The starting design is a 113-residue nanobody that sits against helices and loops of a DUF3800 domain-containing protein. All structures and outcomes here are model predictions, untested by experiment.

Target: MEQPKLMDFHRFLDEAGDTTFYGKGKRNIIGSNGVSNVFILGMVKIKDPLDEVRDKINSLQNKITNDEFYHVPSVVKKIKKTGYYLHATDDIGEIRKEMFDLMKTINCSFEAVVGRKNIERYETKHKGKEEYFYADLLSHLLKNKLTKHQKLVLHISERGKSTKNHNLELAFLKAKQRFSRVKGNTEVKTNVVFNVNYPTKDPLLNLADYYCWSVQRVFEKGEMRFYNFLRDQISLVVDLYDTENYGDWMNYYDNKKNPLTSKNKISPPKH

Starting nanobody: EVQLVESGGGVVQPGGSLRLSCVASRIIFGVNDMAWYRQTPGNQRDWLATIIGPRRTDYADSVKGRFTVSRDNAKNTVYLQMNSLRPEDTALYYCRDADEDYWGQGTLVTVSS

A model of the two together, with the target as the first chain:
């Protein structure tokens, strides 16, 4: 008797911002020096052959490595330390533009969940624990991905504490529990595998980084040009805790009827 | 602390219609997946319908085409519109928050001639 064939599905995940709420003495430091106002988890579904997309990104990284036009001190330092890998925060404008142009040639879609930071919610809903905050976002990002008898490989950029096995297991547990309640205690059919890897080793993670960064620019800075350029590929952004826009589903943004605008910029909470 | 309160149950003749409401005590329910169940005496609760986020709905085969789930997030309310009711639809009807696993207390629907 043959078992049903498991199909491997691949998703590439990255984050933008951090899960930090408190500094020393449990002081609220949201939005202060180096601490983000939001945390973003994003996921790319690549519809082209994965190796073909890897080759495109690797070719650009090789071009940057070998063309002295790009070799400002920060680029040279990076080449020497790790080899050049694309990272939107660090890349100079000329490099970003080339990556954005390359991204337009890739058949893919991007979805993201945005978590506004709020101390009261953090203490009540997330029990004052960053891993519960992380798990809530990741579980919502995985929403409706558990319905098929298949293997789902989640390729996740290594980011220190946020990508520890405990956080990933907690998020998956929340997603399974929610799935079973949605389907009337139906058992989860999808086999989910986490593959934590480095952006220096898998160029498809560099793709996820650029999408996450582009969405972050809207929420942190009100900067629209990167989002607008990629908009046809950014199919869904959920501002998860934006309760003022829950009416008429205005906290769900898509690339057609309700896109992000500069009004989505978030101010730091008052202390 | 968090409560789900169902209402709109009652007695209706076969072929009739009812609309059930489920009001949540906290605004955060607007992003949660919400489901309707029903229970007859001595039996387990049966899943009927779910509304997932703003747009997706799923239905059990027994009610597909007759029941419609919807939500109004401005009012923190989920609805179950029940049409073409049959005597076998007589039950205690519950809403459930699938994300946080809260249940309401139920509202009774009786379908009899």
């Amino acid at each position: 008797m043959e078992q049903p064939k498991l199909m491997d599905f691949h998703r590439f995940l990255d984050e933008a911002g951090d899960t930090t709420f408190y500094g020393k003495g449990k002081r609220n430091i949201i939005g202060s020096n180096g601490v983000s106002n939001v945390f973003i988890l994003g996921m790319v579904k690549i519809k082209d052959p994965l190796d073909e997309v890897r080759d495109k990104i690797n070719s650009l990284q090789n071009k940057i490595t070998n063309d002295e036009f790009y070799h400002v001190p920060s680029v040279v330092k990076k080449i020497k330390k790790t080899g050049y890998y694309l990272h939107a925060t660090d890349d100079i404008g000329e490099i970003r533009k080339e990556m954005f142009d390359l991204m337009k040639t890739i058949n893919c879609s991007f979805e993201a969940v945005v978590g506004r930071k709020n101390i009261e919610r953090y203490e009540t809903k997330h029990k004052g624990k960053e891993e519960y905050f992380y798990a809530d976002l990741l579980s919502h990002l995985l929403k409706n991905k558990l319905t098929k008898h298949q293997k789902l490989v989640l390729h996740i950029s290594e980011r220190g504490k946020s990508t520890k096995n405990h956080n990933l297991e907690l998020a998956f547990l929340k997603a399974k529990q929610r799935f079973s309640r949605v389907k009337g205690n139906t058992e989860v059919k999808t086999n989910v595998v986490f593959n934590v890897n480095y952006p220096t080793k898998d160029p498809l993670l560099n793709l996820a980084d650029y999408y996450c960064w582009s969405v972050q620019r809207v929420f942190e800075k009100g900067e629209m040009r990167f989002y607008n350029f990629l908009r046809d590929q950014i199919s869904l952004v959920v501002d998860l805790y934006d309760t003022e826009n829950y009416g008429d589903w205005m906290n769900y943004y898509d690339n057609k009827k309700n896109p992000l605008t500069s009004k989505n910029k978030i101010s730091p909470p008052k202390h | 602390e968090v409560q789900l309160v169902e209402s709109g149950g009652g007695v209706v003749q076969p072929g009739g219609s009812l609309r059930l409401s489920c009001v949540a005590s906290r605004i955060i329910f607007g992003v949660n997946d919400m489901a309707w169940y029903r229970q007859t005496p001595g039996n387990q609760r049966d899943w009927l319908a779910t509304i997932i986020g703003p747009r997706r709905t799923d239905y059990a085969d027994s009610v597909k085409g007759r029941f419609t789930v919807s939500r109004d997030n401005a009012k923190n309310t989920v609805y179950l519109q029940m049409n073409s009711l049959r005597p076998e639809d007589t039950a205690l009807y519950y809403c459930r928050d699938a994300d946080e696993d809260y249940w309401g207390q139920g509202t009774l629907v009786t379908v009899s001639s």

Residues are numbered sequentially along each chain, not by an antibody scheme. The nanobody's CDR3 meets a basic stretch of the target around Arg178 and Arg181. Parts of CDR1, CDR2 and the framework lie against the target's aromatic Tyr246, Trp249 and Tyr252. Each step is compared with the working design, the best so far, which changes only when a substitution is carried forward.

## Step 1

What does V31L+G53Y do in CDR1 and CDR2? Computed binding stays about level, and neither substitution is kept. Leu31 retains valine's contact with the target's Tyr246 but loses Leu240 and a backbone hydrogen bond to Lys143. Tyr53 rests against Trp249 and Tyr252, which glycine only grazed, while the binder's Pro54 loses both rings, suggesting a trade of contacts.

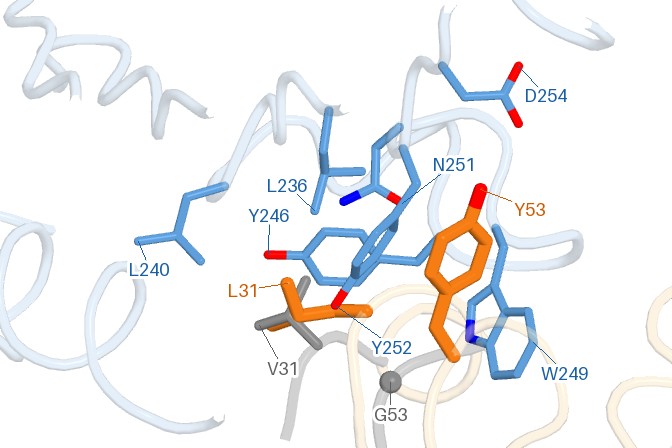
V31L+G53Y near Tyr246, Trp249 and Tyr252, with old side chains gray, new ones orange and target residues blue. Dashes in these pictures mark polar contacts in a single prediction; some don't hold up in repeat predictions, and the text doesn't count them.

## Step 2

How does P54G+R96S, in CDR2 and CDR3, fare? It is expected to be a weaker binder, with no reliable placement on the target. Serine removes a positive charge near the target's Arg181, but also Arg96's packing there. Glycine gives up the proline ring that met Trp249 and Tyr252. Either loss could be responsible.

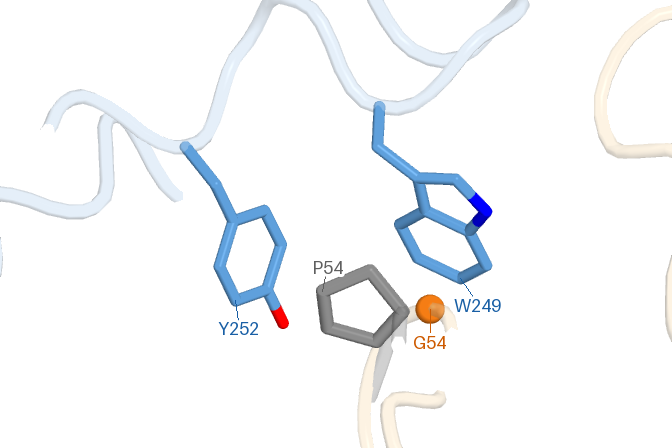
P54G near Trp249 and Tyr252, with the variant overlaid on the earlier pose.

## Step 3

What about G53Y alone? Computed binding goes down, and the pose becomes uncertain. A large ring may crowd the CDR2 site beside the target's Trp249 and Tyr252. Leu31 apparently offsets this cost in step 1.

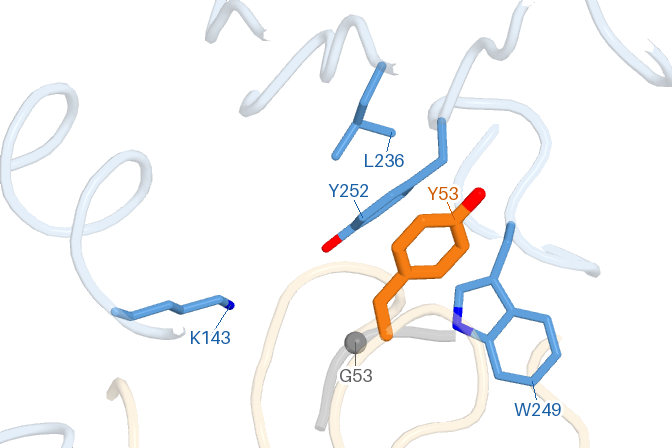
G53Y near Lys143, Trp249 and Tyr252.

## Step 4

What follows from I52F in CDR2? Predicted binding is essentially unchanged, so isoleucine stays. Ile52 only brushes the target's Lys143 and Val182, whereas phenylalanine sits against Val182. The binder's Trp47 also reaches Val182 and its Asp99 pairs with Lys143, without a net benefit.

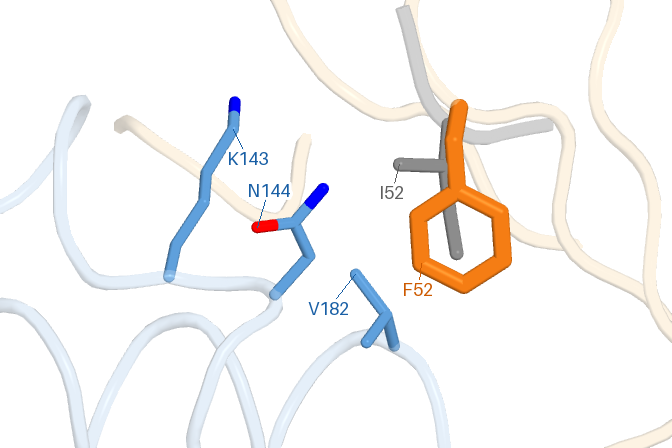
I52F near Lys143, Asn144 and Val182.

## Step 5

How does A98E play out in CDR3? This variant is expected to be a much weaker binder and has no dependable pose. Ala98 nestles against the target's Arg181 and hydrogen-bonds to it through the backbone. Glutamate complements the nearby arginines in charge, but may be too long for the space.

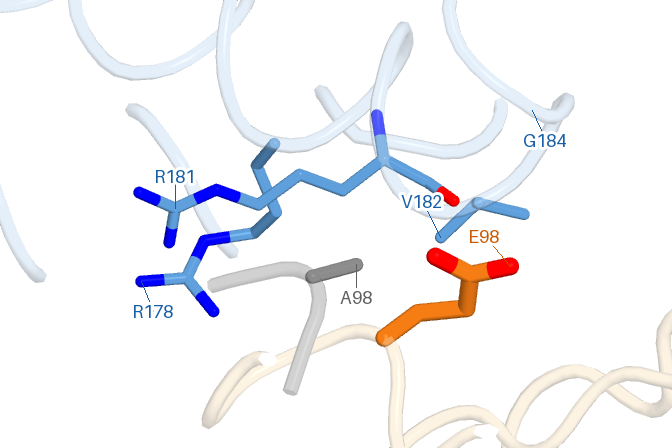
A98E near Arg178, Arg181 and Val182.

## Step 6

What is the effect of E100Q in CDR3? Computed binding goes up, and Gln100 enters the working design. Glutamate's salt bridge with the target's Lys125 gives way to a backbone hydrogen bond with Arg181. The binder's Ala98 shifts its packing from Arg181 to Arg178, Ala35 meets Val182, and Tyr37 bonds to the Gly184 backbone. Hydrogen bonds from the binder's Val31 to Lys143 and Asp99 to His140 disappear. A neutral residue may let the loop seat better overall.

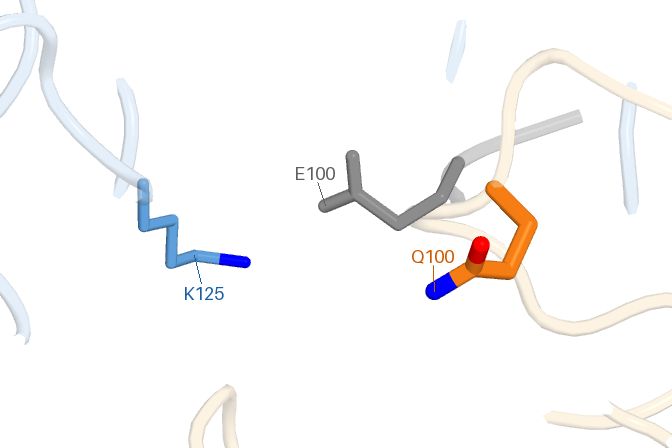
E100Q near Lys125.

## Step 7

Where does G30F+P54I, in CDR1 and CDR2, lead? Computed binding drops sharply, leaving no trustworthy pose. Gly30 makes a backbone hydrogen bond to the target's Tyr246, and Pro54 lies against Trp249 and Tyr252. Phenylalanine may crowd the first site, or isoleucine may reshape the turn at the second.

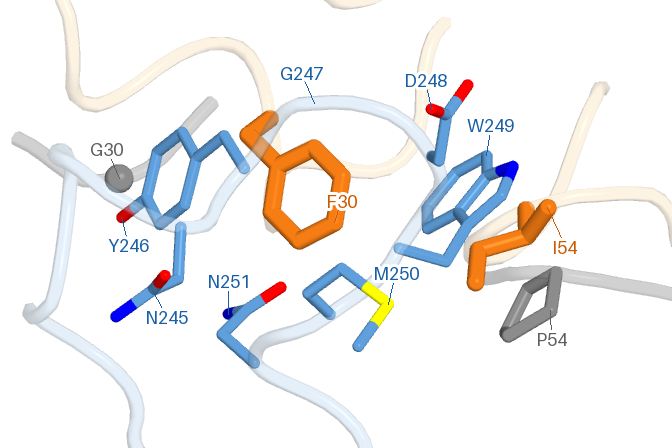
G30F+P54I near Tyr246, Gly247 and Trp249, with the variant superimposed on the earlier pose.

## Step 8

What happens with N32V in CDR1? The result is expected to be a weaker binder. Asn32 rests against the target's Tyr252, while valine only skims that ring, Lys143, Tyr246 and Trp249. Its branched, nonpolar shape seems a poorer fit, despite the aromatic surroundings.

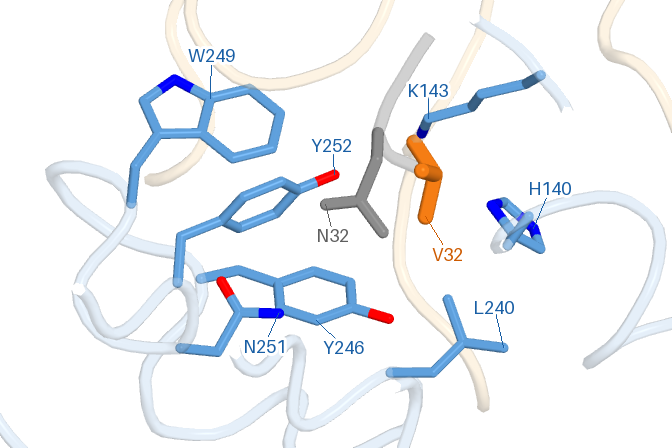
N32V near Lys143, Tyr246, Trp249 and Tyr252.

## Step 9

How does CDR1 respond to G30R+D33L? Computed binding falls steeply, and no pose is convincing. Leucine cannot replace Asp33's salt bridges to the target's Lys143 and Arg178, and arginine adds bulk where Gly30's backbone bonds to Tyr246. Both are plausible causes.

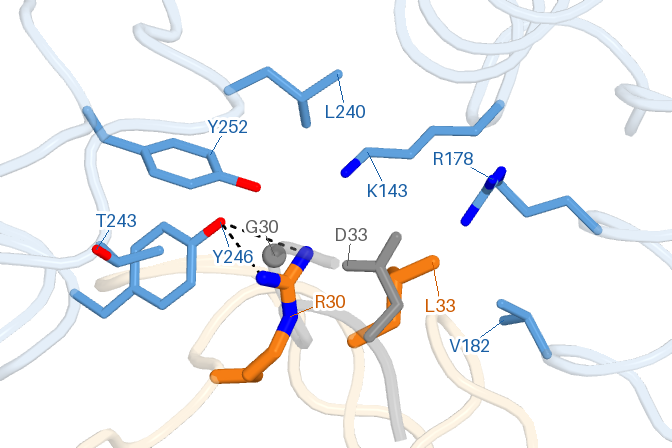
G30R+D33L near Lys143, Arg178 and Tyr246.

## Step 10

What does V31L+M34W do in CDR1? This variant is expected to be a stronger binder, and both substitutions are carried forward. Val31 by now only grazes the target's Tyr246, whereas the longer leucine lies against both Tyr246 and Trp249, a natural match for a nonpolar side chain. Trp34, like methionine, has only marginal contact with Val182.

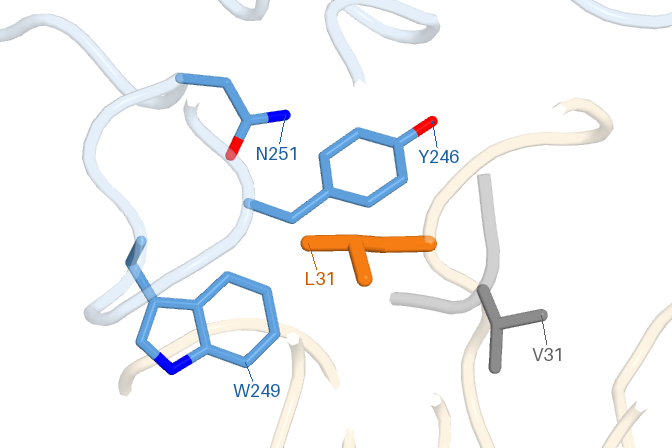
V31L near Tyr246, Trp249 and Asn251.

## Step 11

What if W34M restores the methionine? Computed binding goes down a long way, so Trp34 stays and Leu31 alone cannot explain the previous gain. Met34 has no steady target contact. The binder's Ile28 loses its backbone bond to the target's Arg121, and Phe29 loses its hold on Thr124 and Lys125. Tryptophan probably acts indirectly, bracing CDR1.

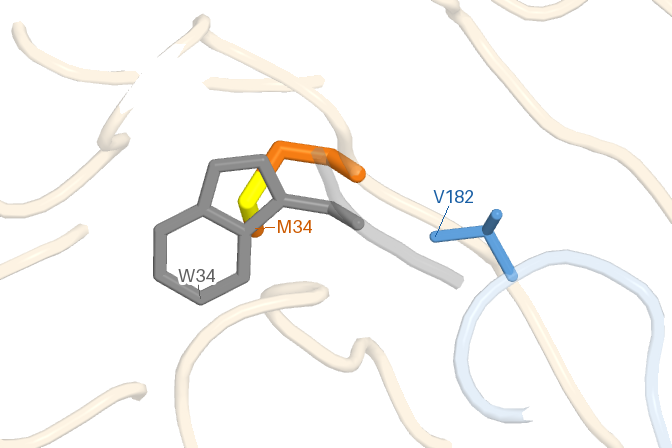
W34M near Val182.

## Step 12

How does A98Y fare in CDR3? It is expected to be a far weaker binder, with its placement unresolved. Ala98 fits against the target's Arg178 and Val182 while its backbone bonds to Arg181. Tyrosine and glutamate differ in chemistry but both exceed alanine in size, which points to limited room.

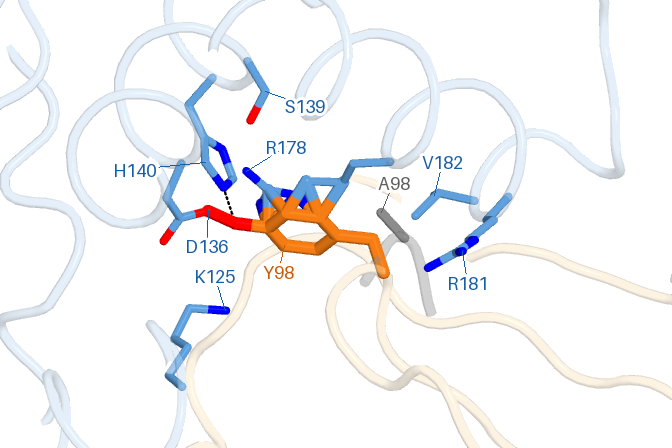
A98Y near Arg178, Arg181 and Val182.

## Step 13

What comes of G30A+R56L in CDR1 and CDR2? Computed binding holds roughly steady, and neither is adopted. Ala30 keeps the backbone bond to the target's Tyr246 and adds packing against it and Tyr241. Leu56 removes a like charge near Lys183 but scarcely contacts it.

The binder's Ile27 and Ile28 gain contacts, but Leu31 loses Tyr246 and Trp249, and Asn32 switches its hydrogen bond from Arg178 to Tyr252. Gains and losses appear to cancel.

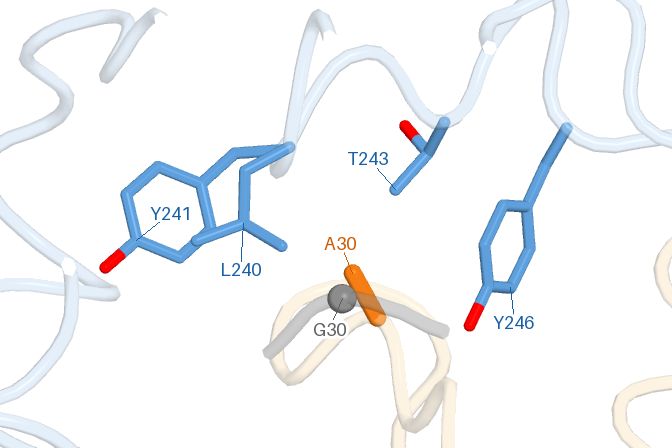
G30A near Tyr241, Thr243 and Tyr246.

## Step 14

What does R26A+R96Y bring in CDR1 and CDR3? Computed binding goes down heavily, with no clear pose. Arg26 only brushes the target's Thr124, while Arg96 lies against Arg181. That makes R96Y the likelier cause, though the pair cannot establish it.

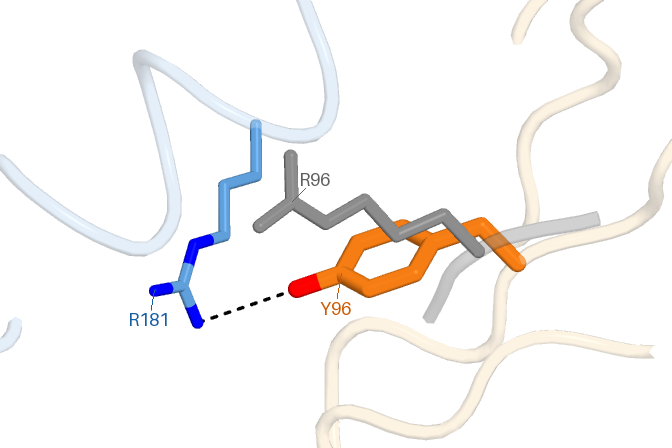
R96Y near Arg181.

## Step 15

What is the outcome of D99Y in CDR3? A much weaker binder is expected, and its position is uncertain. Asp99 forms salt bridges with the target's Lys125 and Arg178, despite the like charge of nearby Asp136. Tyrosine probably loses more through those bridges and its bulk than it gains by easing repulsion.

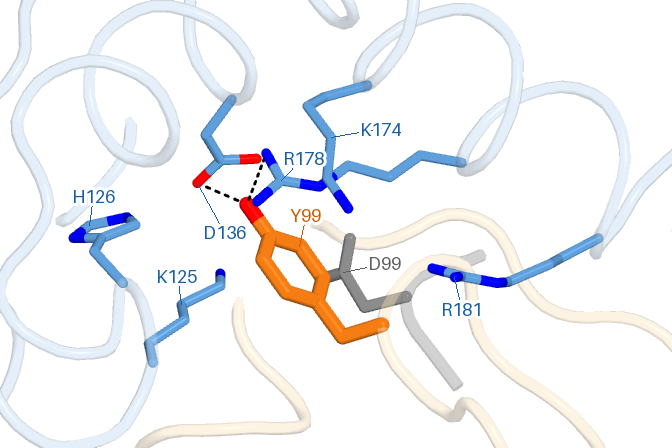
D99Y near Lys125, Asp136 and Arg178.

## Step 16

How about R96K in CDR3? Computed binding drops substantially, and no reliable pose emerges. Lysine keeps the charge beside the target's Arg181 but lacks arginine's flat guanidinium group, which can stack against another arginine. Shape may therefore matter here, consistent with the serine and tyrosine variants.

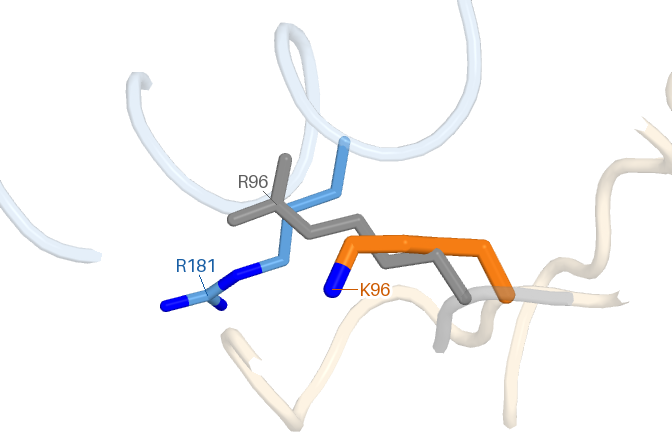
R96K near Arg181.

## Step 17

What does Q100E do in CDR3? It is expected to be a far weaker binder, so glutamine stays. Glu100 regains the salt bridge to the target's Lys125, but the binder's Asp99 loses its own, and Asn32 and Ala98 lose Arg178. New contacts from Asp99 to His140 and Asp101 to Arg181 do not compensate. The adjacent acids may compete for one lysine.

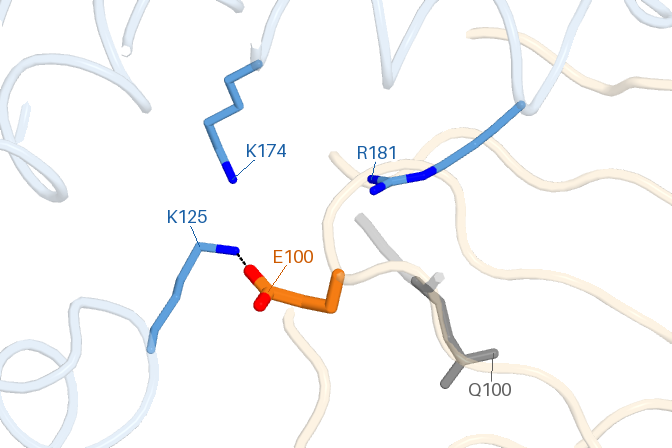
Q100E near Lys125, Lys174 and Arg181.

## What the predictions favor

The best design overall comes from step 10 and carries V31L+M34W+E100Q. It is expected to be a much stronger binder than the start, with moderate confidence in the modelled interface.

Final nanobody: EVQLVESGGGVVQPGGSLRLSCVASRIIFGLNDWAWYRQTPGNQRDWLATIIGPRRTDYADSVKGRFTVSRDNAKNTVYLQMNSLRPEDTALYYCRDADQDYWGQGTLVTVSS

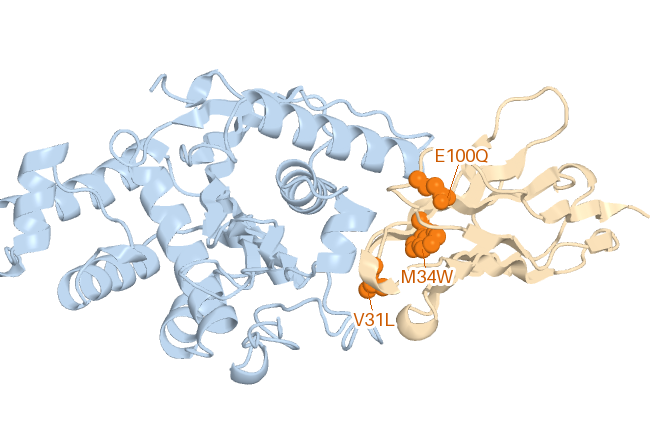
The final complex, with the target pale blue, the binder pale orange and side chains that differ from the start as orange spheres.

Against the target's Lys125, Lys143, Arg178 and Arg181, the predictions favor specifically placed acids. The binder's Asp99 bridges Lys125 and Arg178, Asp33 bridges Lys143 and Arg178, and Asp101 pairs with Arg181, though only Asp99 is tested alone. Beside them, the preference is for small Ala98, neutral Gln100 and arginine at 96.

Against the target's Tyr246, Trp249 and Tyr252, the predictions favor compact nonpolar contacts from Leu31 and Pro54, with polar Asn32 alongside and little bulk at 30 and 53. Leu31 belongs with Trp34, which appears to support the loop. Positions 52 and 56 look more tolerant.

The predictions argue against glutamate or tyrosine at 98, a second acid at 100, tyrosine at 99, and replacing Arg96, even with lysine.